# Fitting an antibody Fv to ribosomal protein uL29

An aspartate on a helix of uL29, a protein of the bacterial large ribosomal subunit, gave this site its character: its carboxylate could accept hydrogen bonds directly from the backbone of an antibody loop. All structures and changes in binding described here were computed, not measured.

Target sequence: MKAEDIKGKTADELKKMLVDLKQQQMTLRFQKAGGQLSNTAQIRGLRRDIARIQTVLEQQKGGPTAAKAKSPKSAKKTKAA

Starting Fv: VH: QVQLQQSGPELVRPGASVKMSCKASGYSLTTYPIHWVKQRPGQALEWIGMIWPQSGVITLNQKFRGKATLNVDKSSNTAYMQLSSLTSEDSAVYYCARLLRATSYWGQGTTLTVSS VL: DIQMTQSPASLSASVGETVTITCRASENIGKYLTWYQQKQGKSPQLLVYNADILDEGVPSRFSGSGSGTQFSLKINSLQPEDFGGYFCQHHYGASVTFGGGTKLEVK

Modelled complex:
Amino acid sequence: MKAEDIKGKTADELKKMLVDLKQQQMTLRFQKAGGQLSNTAQIRGLRRDIARIQTVLEQQKGGPTAAKAKSPKSAKKTKAA
Amino acid sequence: QVQLQQSGPELVRPGASVKMSCKASGYSLTTYPIHWVKQRPGQALEWIGMIWPQSGVITLNQKFRGKATLNVDKSSNTAYMQLSSLTSEDSAVYYCARLLRATSYWGQGTTLTVSS
Amino acid sequence: DIQMTQSPASLSASVGETVTITCRASENIGKYLTWYQQKQGKSPQLLVYNADILDEGVPSRFSGSGSGTQFSLKINSLQPEDFGGYFCQHHYGASVTFGGGTKLEVK
Repeated sequence: MKAEDIKGKTADELKKMLVDLKQQQMTLRFQKAGGQLSNTAQIRGLRRDIARIQTVLEQQKGGPTAAKAKSPKSAKKTKAA
Repeated sequence: QVQLQQSGPELVRPGASVKMSCKASGYSLTTYPIHWVKQRPGQALEWIGMIWPQSGVITLNQKFRGKATLNVDKSSNTAYMQLSSLTSEDSAVYYCARLLRATSYWGQGTTLTVSS
Repeated sequence: DIQMTQSPASLSASVGETVTITCRASENIGKYLTWYQQKQGKSPQLLVYNADILDEGVPSRFSGSGSGTQFSLKINSLQPEDFGGYFCQHHYGASVTFGGGTKLEVK
């Protein structure tokens, strides 16, 4: 997963991506336990991607400026009526 | 924006094979598995299987072993499914989909008609 | 494989009624269950994920509940646009199974 896949995403979009990546981890673990051809590189990649997204989410929560308008993120915010 | 664009309707004779496509846009196909789903008119959805595009690893529903073959062309960001030895029971709408826990994206479906 | 048993297969109701559709998994799947709506001739639309979380833009008259092996989709105060097909799906393990579906028809 590249930085551009994370760029411009809201916190809610990133949380949904985390849920989906963790579900993919589970699926690959079941396939590996079932004796399928190894997806070992993909499992490692998923672990790295999960860690990246968690870091970005933590930065958005805790005060690092990465969650603020310093990067060119969508200025239009998700405002529910 | 994630989209899955499927190939157009197919009219084929019994005993033939057909290959249908599913082009992904808005993301790299290699990131997530692609699922294929069958739906006969007025009937339930049947999971055919999935392919992990990066590794080529396939999981098929046992009902479709020998019937369906799944492939991916990474350079064109397109998934393919081939159905062989067609009968009237294969007449259905076929969906490609990215089926995840918190999100799902479905193609518009490809209608296959098998008639003599 | 994990089998999903959905009931009822069809359901007649009037606008304004409340209906409940159920799915049962043959094994404990936690909350790895999704509900879809499918209008005739259209692709399925996500309603509820993780058993009880409404997807963005889904009206609050829809609600999901359950975990483990028993799950429900409830539609309060049916609207004309709610008639159509509904089905569940699990995401547990290395395979996917759909429920048999429910046709919700106007009485």

Numbering runs sequentially along each chain and follows no antibody convention. In the starting model, CDR-H3 held that aspartate, target Asp20, while CDR-H2 lay near target Gln31 and the light chain reached target Lys16, Gln23 and Phe30. Each design was made from the baseline, the best sequence up to that point.

## Heavy-chain Pro33Tyr and Ala102His

Heavy-chain Pro33 grazed target Gln24, while Ala102 rested against target Lys16 and Val19 and bonded to Asp20 through its backbone. Introducing both substitutions gave a predicted decline in binding, and the baseline stood. No reliable pose emerged, although the larger rings may have crowded the helix.

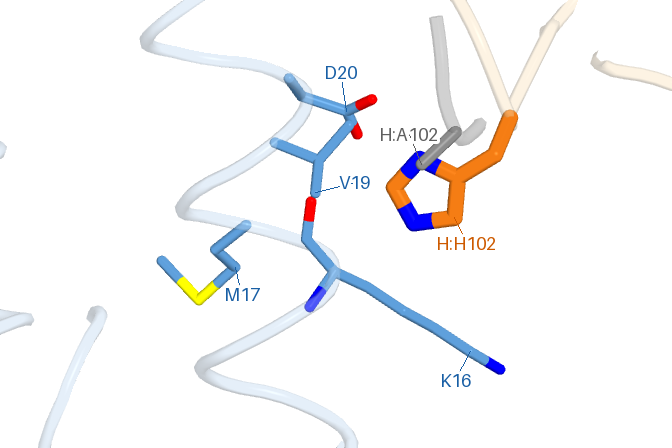
Heavy-chain Ala102His is shown with the old side chain gray, the new one orange, and target Lys16, Val19 and Asp20 blue. Here and below, any dashes link polar atoms that lie close in one sampled model; the text counts only contacts that most of the models share.

## Heavy-chain Tyr32Phe and Leu100Lys, light-chain Ala94Gly

Heavy-chain Tyr32 lay against target Gln24, and Leu100 against target Asp20 and Gln24. Light-chain Ala94 brushed target Thr27, Phe30 and Gln31. Against the baseline, this design lost heavily on predicted binding and was dropped. It could not be placed with confidence, so contacts did not reveal which substitution was responsible.

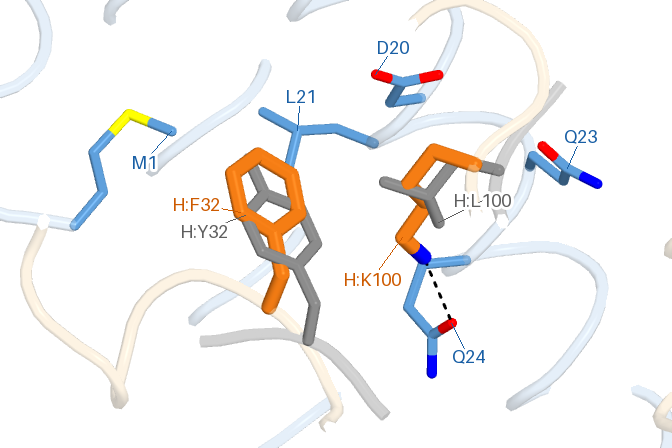
Heavy-chain Leu100Lys and Tyr32Phe appear beside target Asp20, Leu21 and Gln24.

## Heavy-chain Leu100Lys, light-chain Gly93His

Heavy-chain Leu100 covered target Asp20 and Gln24, and the backbone of light-chain Gly93 bonded to target Thr27. The variant lost to the baseline on predicted affinity by a wide margin, again without a dependable pose. The recurrence of Leu100Lys suggested that a long, charged side chain fitted poorly there, even beside an aspartate, but it was never tested alone.

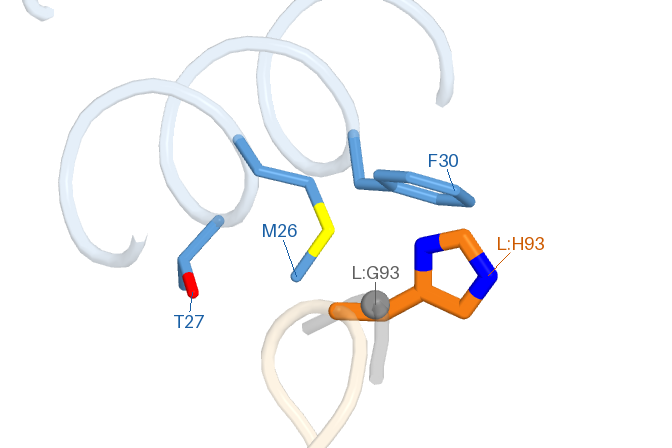
Light-chain Gly93His is laid onto the earlier pose, near target Met26, Thr27 and Phe30.

## Heavy-chain Trp52Leu, Leu100Asn and Thr103Lys

Heavy-chain Trp52 spanned target Gln24, Thr27, Leu28, Gln31 and Gln42 and hydrogen-bonded to Gln31. Heavy-chain Leu100 touched target Asp20 and Gln24, and Thr103 bonded to that aspartate. The predicted affinity conferred by these substitutions trailed far behind that of the baseline. No trustworthy structure resulted, but removing both a broad aromatic surface and a bonding hydroxyl was a plausible cause.

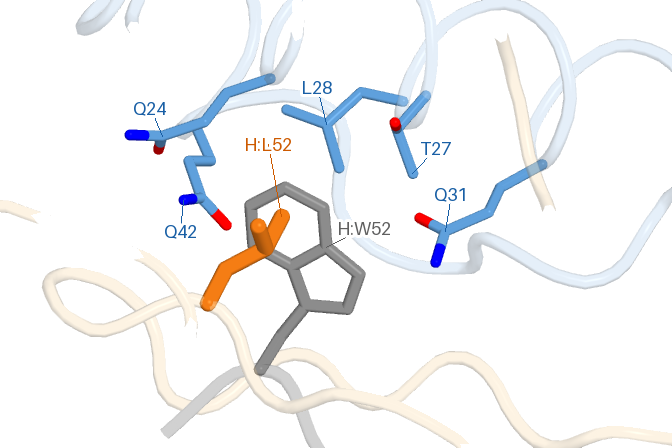
Heavy-chain Trp52Leu is shown among target Gln24, Thr27, Leu28, Gln31 and Gln42.

## Heavy-chain Arg101His, light-chain His91Asn

Heavy-chain Arg101 lay along target Val19 and Gln23, its backbone bonded to Asp20. Light-chain His91 also touched target Gln23. Introducing the pair gave a predicted improvement in binding, and this design became the baseline.

Heavy-chain His101 kept the arginine's contacts. Light-chain Asn91 added a backbone hydrogen bond to target Gln23, and heavy-chain Thr103 added one to target Asp20. The more compact side chains may have let both loops settle against the helix, though their contributions could not be separated.

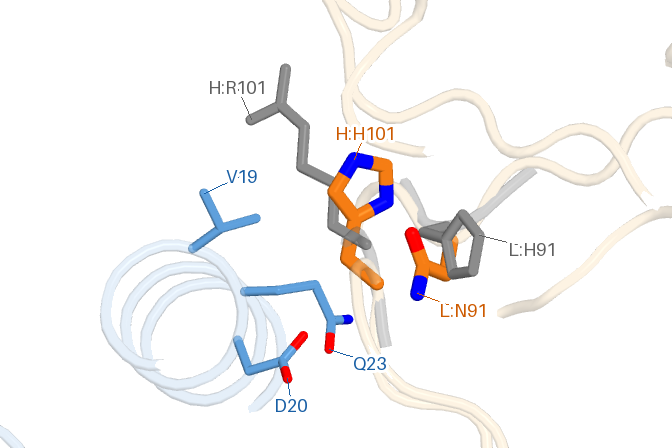
Heavy-chain Arg101His and light-chain His91Asn appear with target Val19, Asp20 and Gln23.

## Heavy-chain Ile58Pro, light-chain Gly93Asp

In the new baseline, the backbones of heavy-chain Ile58 and light-chain Gly93 bonded to target Gln36 and Thr27, respectively. Against that baseline, the substitutions were predicted to lose on binding and were discarded. Light-chain Asp93 reached target Phe30, but both bonds disappeared, which probably contributed. Proline in particular restricts the backbone and has no amide hydrogen to donate.

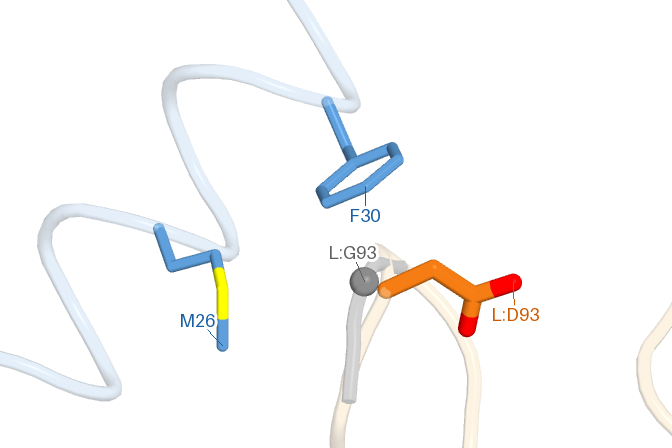
Light-chain Gly93Asp is shown beside target Met26 and Phe30.

## Heavy-chain Leu99Phe and His101Lys

Heavy-chain Leu99 skimmed target Gln23, while His101 engaged target Val19, Asp20 and Gln23. Against the baseline, the variant lost on computed affinity. Lysine preserved the histidine's contacts, and phenylalanine found no lasting partner. Elsewhere, heavy-chain Val57 and Ile58 released target Gln36, and heavy-chain Leu100 left target Gln24, suggesting a shift in the overall fit.

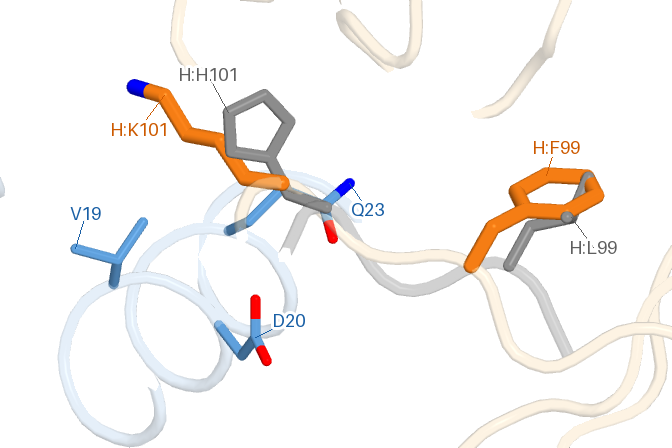
Heavy-chain His101Lys and Leu99Phe appear near target Val19, Asp20 and Gln23.

## Heavy-chain Tyr32Arg and Leu99Tyr, light-chain Tyr92Leu

Heavy-chain Tyr32 met target Gln24, Leu99 scarcely reached target Gln23, and light-chain Tyr92 covered target Met26 and Phe30. The modelled affinity of this combination trailed that of the baseline. Its pose was uncertain, but the lost tyrosine rings may have offered flat packing surfaces that arginine and leucine could not match.

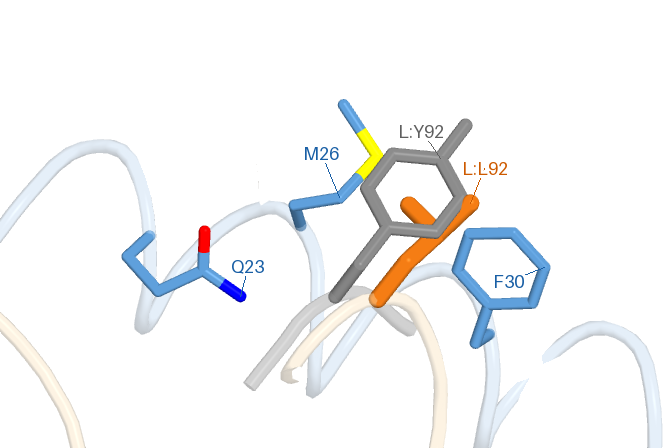
Light-chain Tyr92Leu is shown with target Gln23, Met26 and Phe30.

## Heavy-chain Trp52His, light-chain Gly93Gln

Heavy-chain Trp52 pressed against target Thr27, Leu28, Gln31 and Gln42, and light-chain Gly93 bonded to target Thr27. Introducing these substitutions brought a predicted decline in binding, so neither was kept. Histidine only grazed target Gln42 and lacked the tryptophan's bond to Gln31, probably because its ring was too small. Light-chain Gln93 kept the backbone bond and touched target Phe30, which light-chain Tyr92 released.

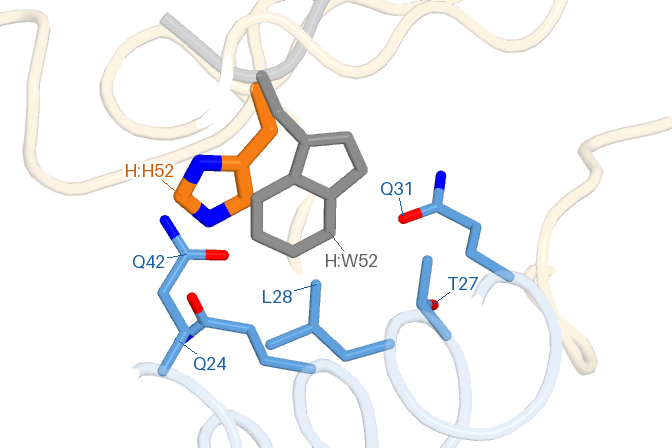
Heavy-chain Trp52His appears among target Thr27, Leu28, Gln31 and Gln42.

## Heavy-chain Gln54Glu, light-chain Asn91Leu

Heavy-chain Gln54 lightly touched target Gln42, while light-chain Asn91 held target Gln23 through packing and a backbone bond. Against the baseline, the pair was expected to lose on binding. Glutamate made only glancing contacts, and leucine kept the packing without the bond. Light-chain Tyr32 also left target Gln23, and heavy-chain contacts with target Gln24 and Gln36 thinned, so the cost may have been distributed.

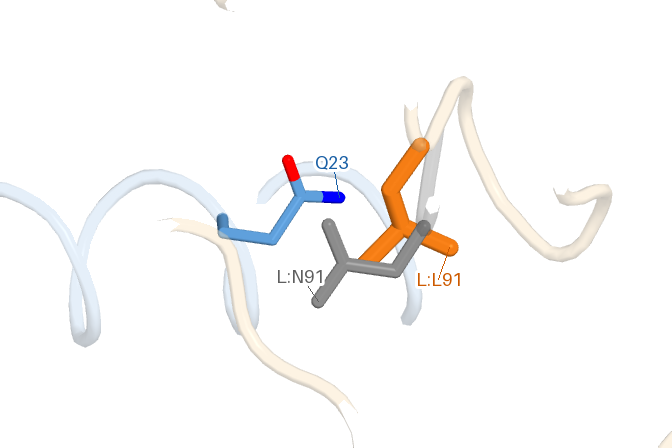
Light-chain Asn91Leu is shown beside target Gln23.

## Light-chain Gly30Tyr and Asn91Leu

Light-chain Gly30 had no persistent contact, whereas Asn91 engaged target Gln23. This variant lost to the baseline on predicted affinity. The tyrosine found no partner, and this time leucine kept both the packing and the backbone bond, although CDR-H2 lost hold of target Gln36. The repeated decline cast suspicion on leucine, but its local contacts did not explain it.

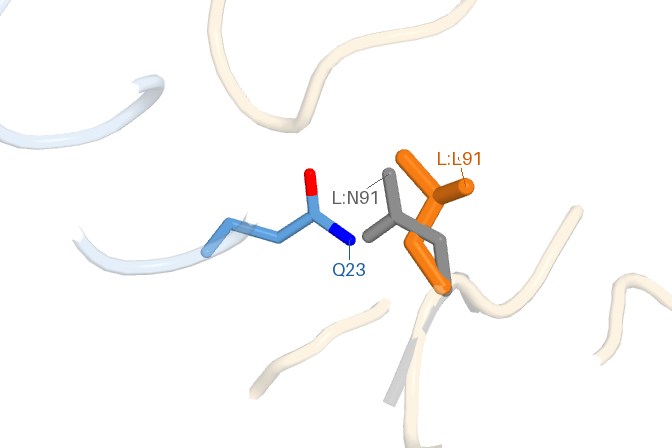
Target Gln23 is drawn with light-chain Asn91Leu.

## Heavy-chain Ala102Pro, light-chain Tyr32Leu

Heavy-chain Ala102 sat against target Lys16 and Val19 with its backbone bonded to Asp20, and light-chain Tyr32 covered target Gln23 and Met26. The predicted affinity conferred by the pair fell far below that of the baseline. No reliable pose was obtained. Proline cannot donate a backbone hydrogen bond to a carboxylate, which offered one explanation; losing the tyrosine ring offered another.

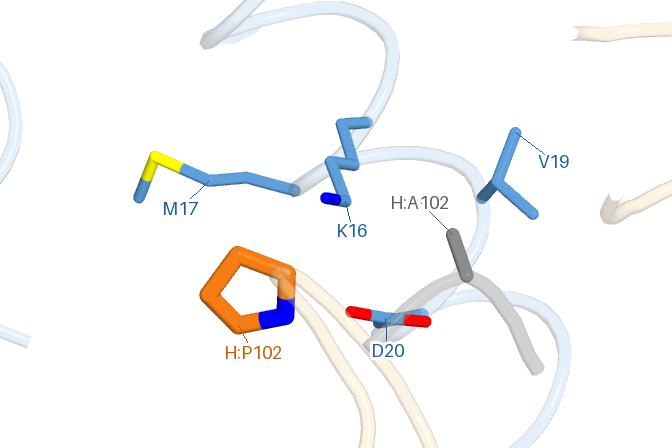
Heavy-chain Ala102Pro is laid onto the earlier pose, beside target Lys16, Val19 and Asp20.

## Heavy-chain Tyr32Asn and Thr103Leu, light-chain Asn91His

Heavy-chain Tyr32 touched target Gln24, Thr103 bonded to target Asp20 through side chain and backbone, and light-chain Asn91 held target Gln23. Introducing all three gave a computed decline in binding, leaving the baseline unchanged. The restored histidine gained a side-chain bond to target Gln23, but heavy-chain Leu103 lost steady contact and Asn32 hardly reached target Gln24. Those losses probably outweighed the gain.

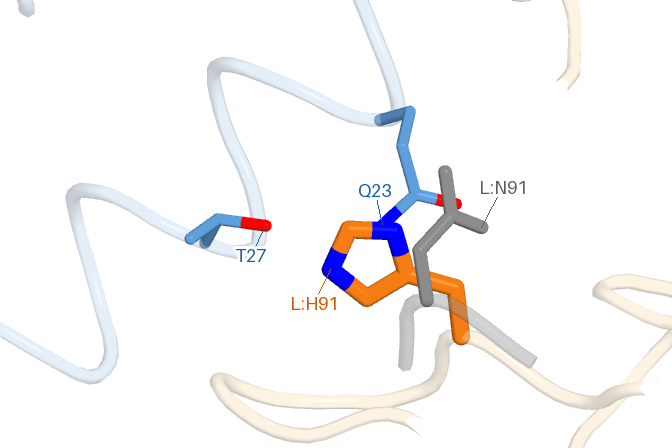
Light-chain Asn91His appears with target Gln23 and Thr27.

## Heavy-chain Ser55Thr, Val57Gln and Leu100Gly

Heavy-chain Ser55 had no stable contact in the baseline, Val57 touched target Gln36, and Leu100 lay against target Asp20 and Gln24. Against the baseline, this design was predicted to win on binding, and all three substitutions were carried forward.

Heavy-chain Thr55 packed against target Asn39 and Gln42. Heavy-chain Gln57 lay along target Leu37 and Asn39 and bonded to the backbone of Ser38 and Asn39, as a valine side chain could not. Glycine only brushed target Asp20, while CDR-H1 shifted its contacts, gaining target Met1 and Leu21. Polar reach toward the target loop and reduced bulk in CDR-H3 may both have helped. The leucine's packing was evidently dispensable in this setting.

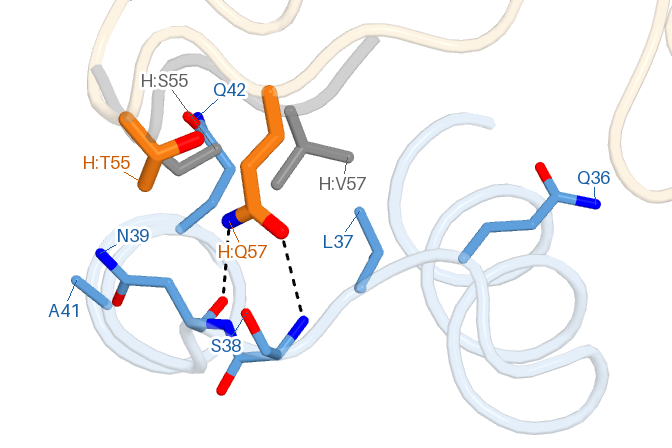
Heavy-chain Val57Gln and Ser55Thr appear near target Leu37, Ser38, Asn39 and Gln42, with the old binder laid onto the new pose.

## Heavy-chain Pro33Ala, light-chain Val96Thr

Heavy-chain Pro33 now rested on target Gln24, while light-chain Val96 made no sustained contact. Against the baseline, the variant won on predicted affinity and replaced it.

The backbones of heavy-chain Ala33 and Thr31 bonded to target Gln24, and heavy-chain Gln54 and Gln57 gained bonds to target Ala41 and Ser38, respectively. Replacing proline freed an amide hydrogen without adding bulk, a likely advantage over the earlier tyrosine. Light-chain Thr96 found no steady partner, but an indirect contribution remained possible.

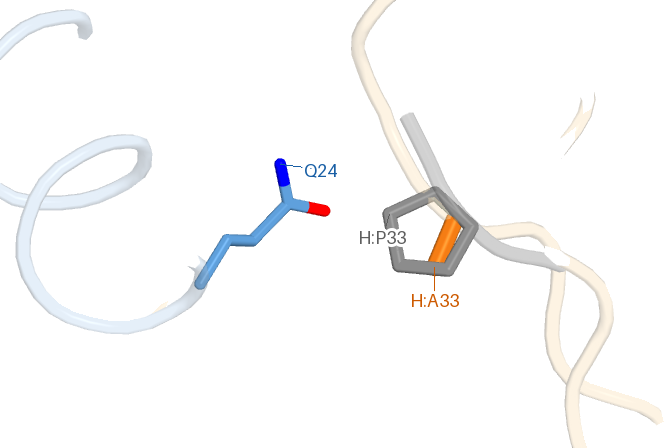
Heavy-chain Pro33Ala is shown beside target Gln24.

## Heavy-chain Ile58Val, light-chain Asp55Glu

Heavy-chain Ile58 no longer held the target, and light-chain Asp55 formed a salt bridge with target Lys16. The predicted affinity conferred by these substitutions roughly equalled that of the baseline, which was retained. Glutamate preserved the bridge, suggesting that either acid could serve. An added bond from light-chain Asn91 to target Gln23 brought no evident benefit.

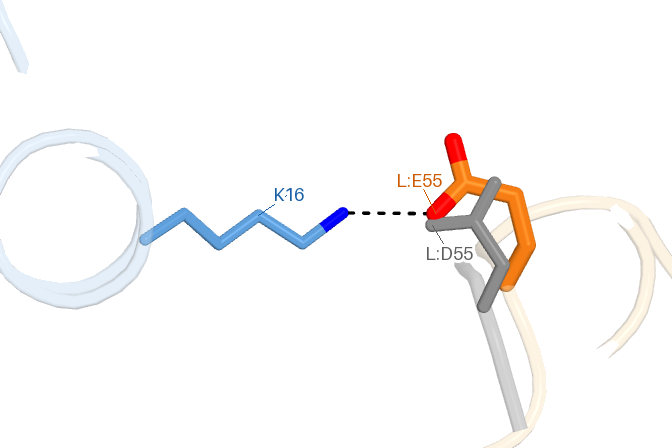
Light-chain Asp55Glu appears with target Lys16.

## What the predictions favored

The best design carried heavy-chain Pro33Ala, Ser55Thr, Val57Gln, Leu100Gly and Arg101His, with light-chain His91Asn and Val96Thr. Its interface was confidently modelled, and its predicted binding far exceeded that of the starting Fv.

Final Fv: VH: QVQLQQSGPELVRPGASVKMSCKASGYSLTTYAIHWVKQRPGQALEWIGMIWPQTGQITLNQKFRGKATLNVDKSSNTAYMQLSSLTSEDSAVYYCARLGHATSYWGQGTTLTVSS VL: DIQMTQSPASLSASVGETVTITCRASENIGKYLTWYQQKQGKSPQLLVYNADILDEGVPSRFSGSGSGTQFSLKINSLQPEDFGGYFCQHNYGASTTFGGGTKLEVK

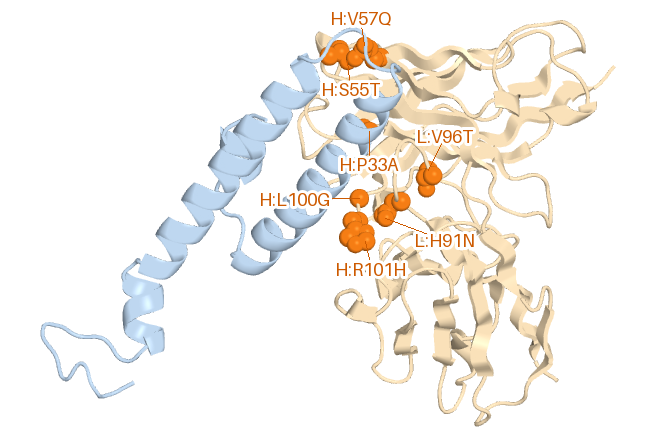
The whole final complex shows the target in pale blue, the binder in pale orange, and side chains changed from the start as orange spheres.

Along the target helix, the predictions favored backbone hydrogen bonds and compact side chains. Heavy-chain His101, Ala102 and Thr103 gathered around target Asp20, with the threonine hydroxyl joining in and glycine at position 100. Heavy-chain Ala33 bonded to target Gln24, and light-chain Asn91 and Gly93 to target Gln23 and Thr27.

Aromatic rings supplied broad packing: heavy-chain Trp52 across target Thr27, Leu28 and Gln42, heavy-chain Tyr32 on target Leu21 and Gln24, and light-chain Tyr32 and Tyr92 around target Met26 and Phe30. At the edges, neutral polar residues at heavy-chain positions 55 and 57 suited the target loop around Asn39, and an acid at light-chain position 55 suited target Lys16.

The predictions disfavored designs that shrank heavy-chain Trp52, placed lysine or asparagine at heavy-chain position 100, replaced heavy-chain Ala102 or Thr103, removed the contacting tyrosines, enlarged light-chain Gly93 or put leucine at light-chain position 91. Because every design combined substitutions, each of these preferences remained an inference.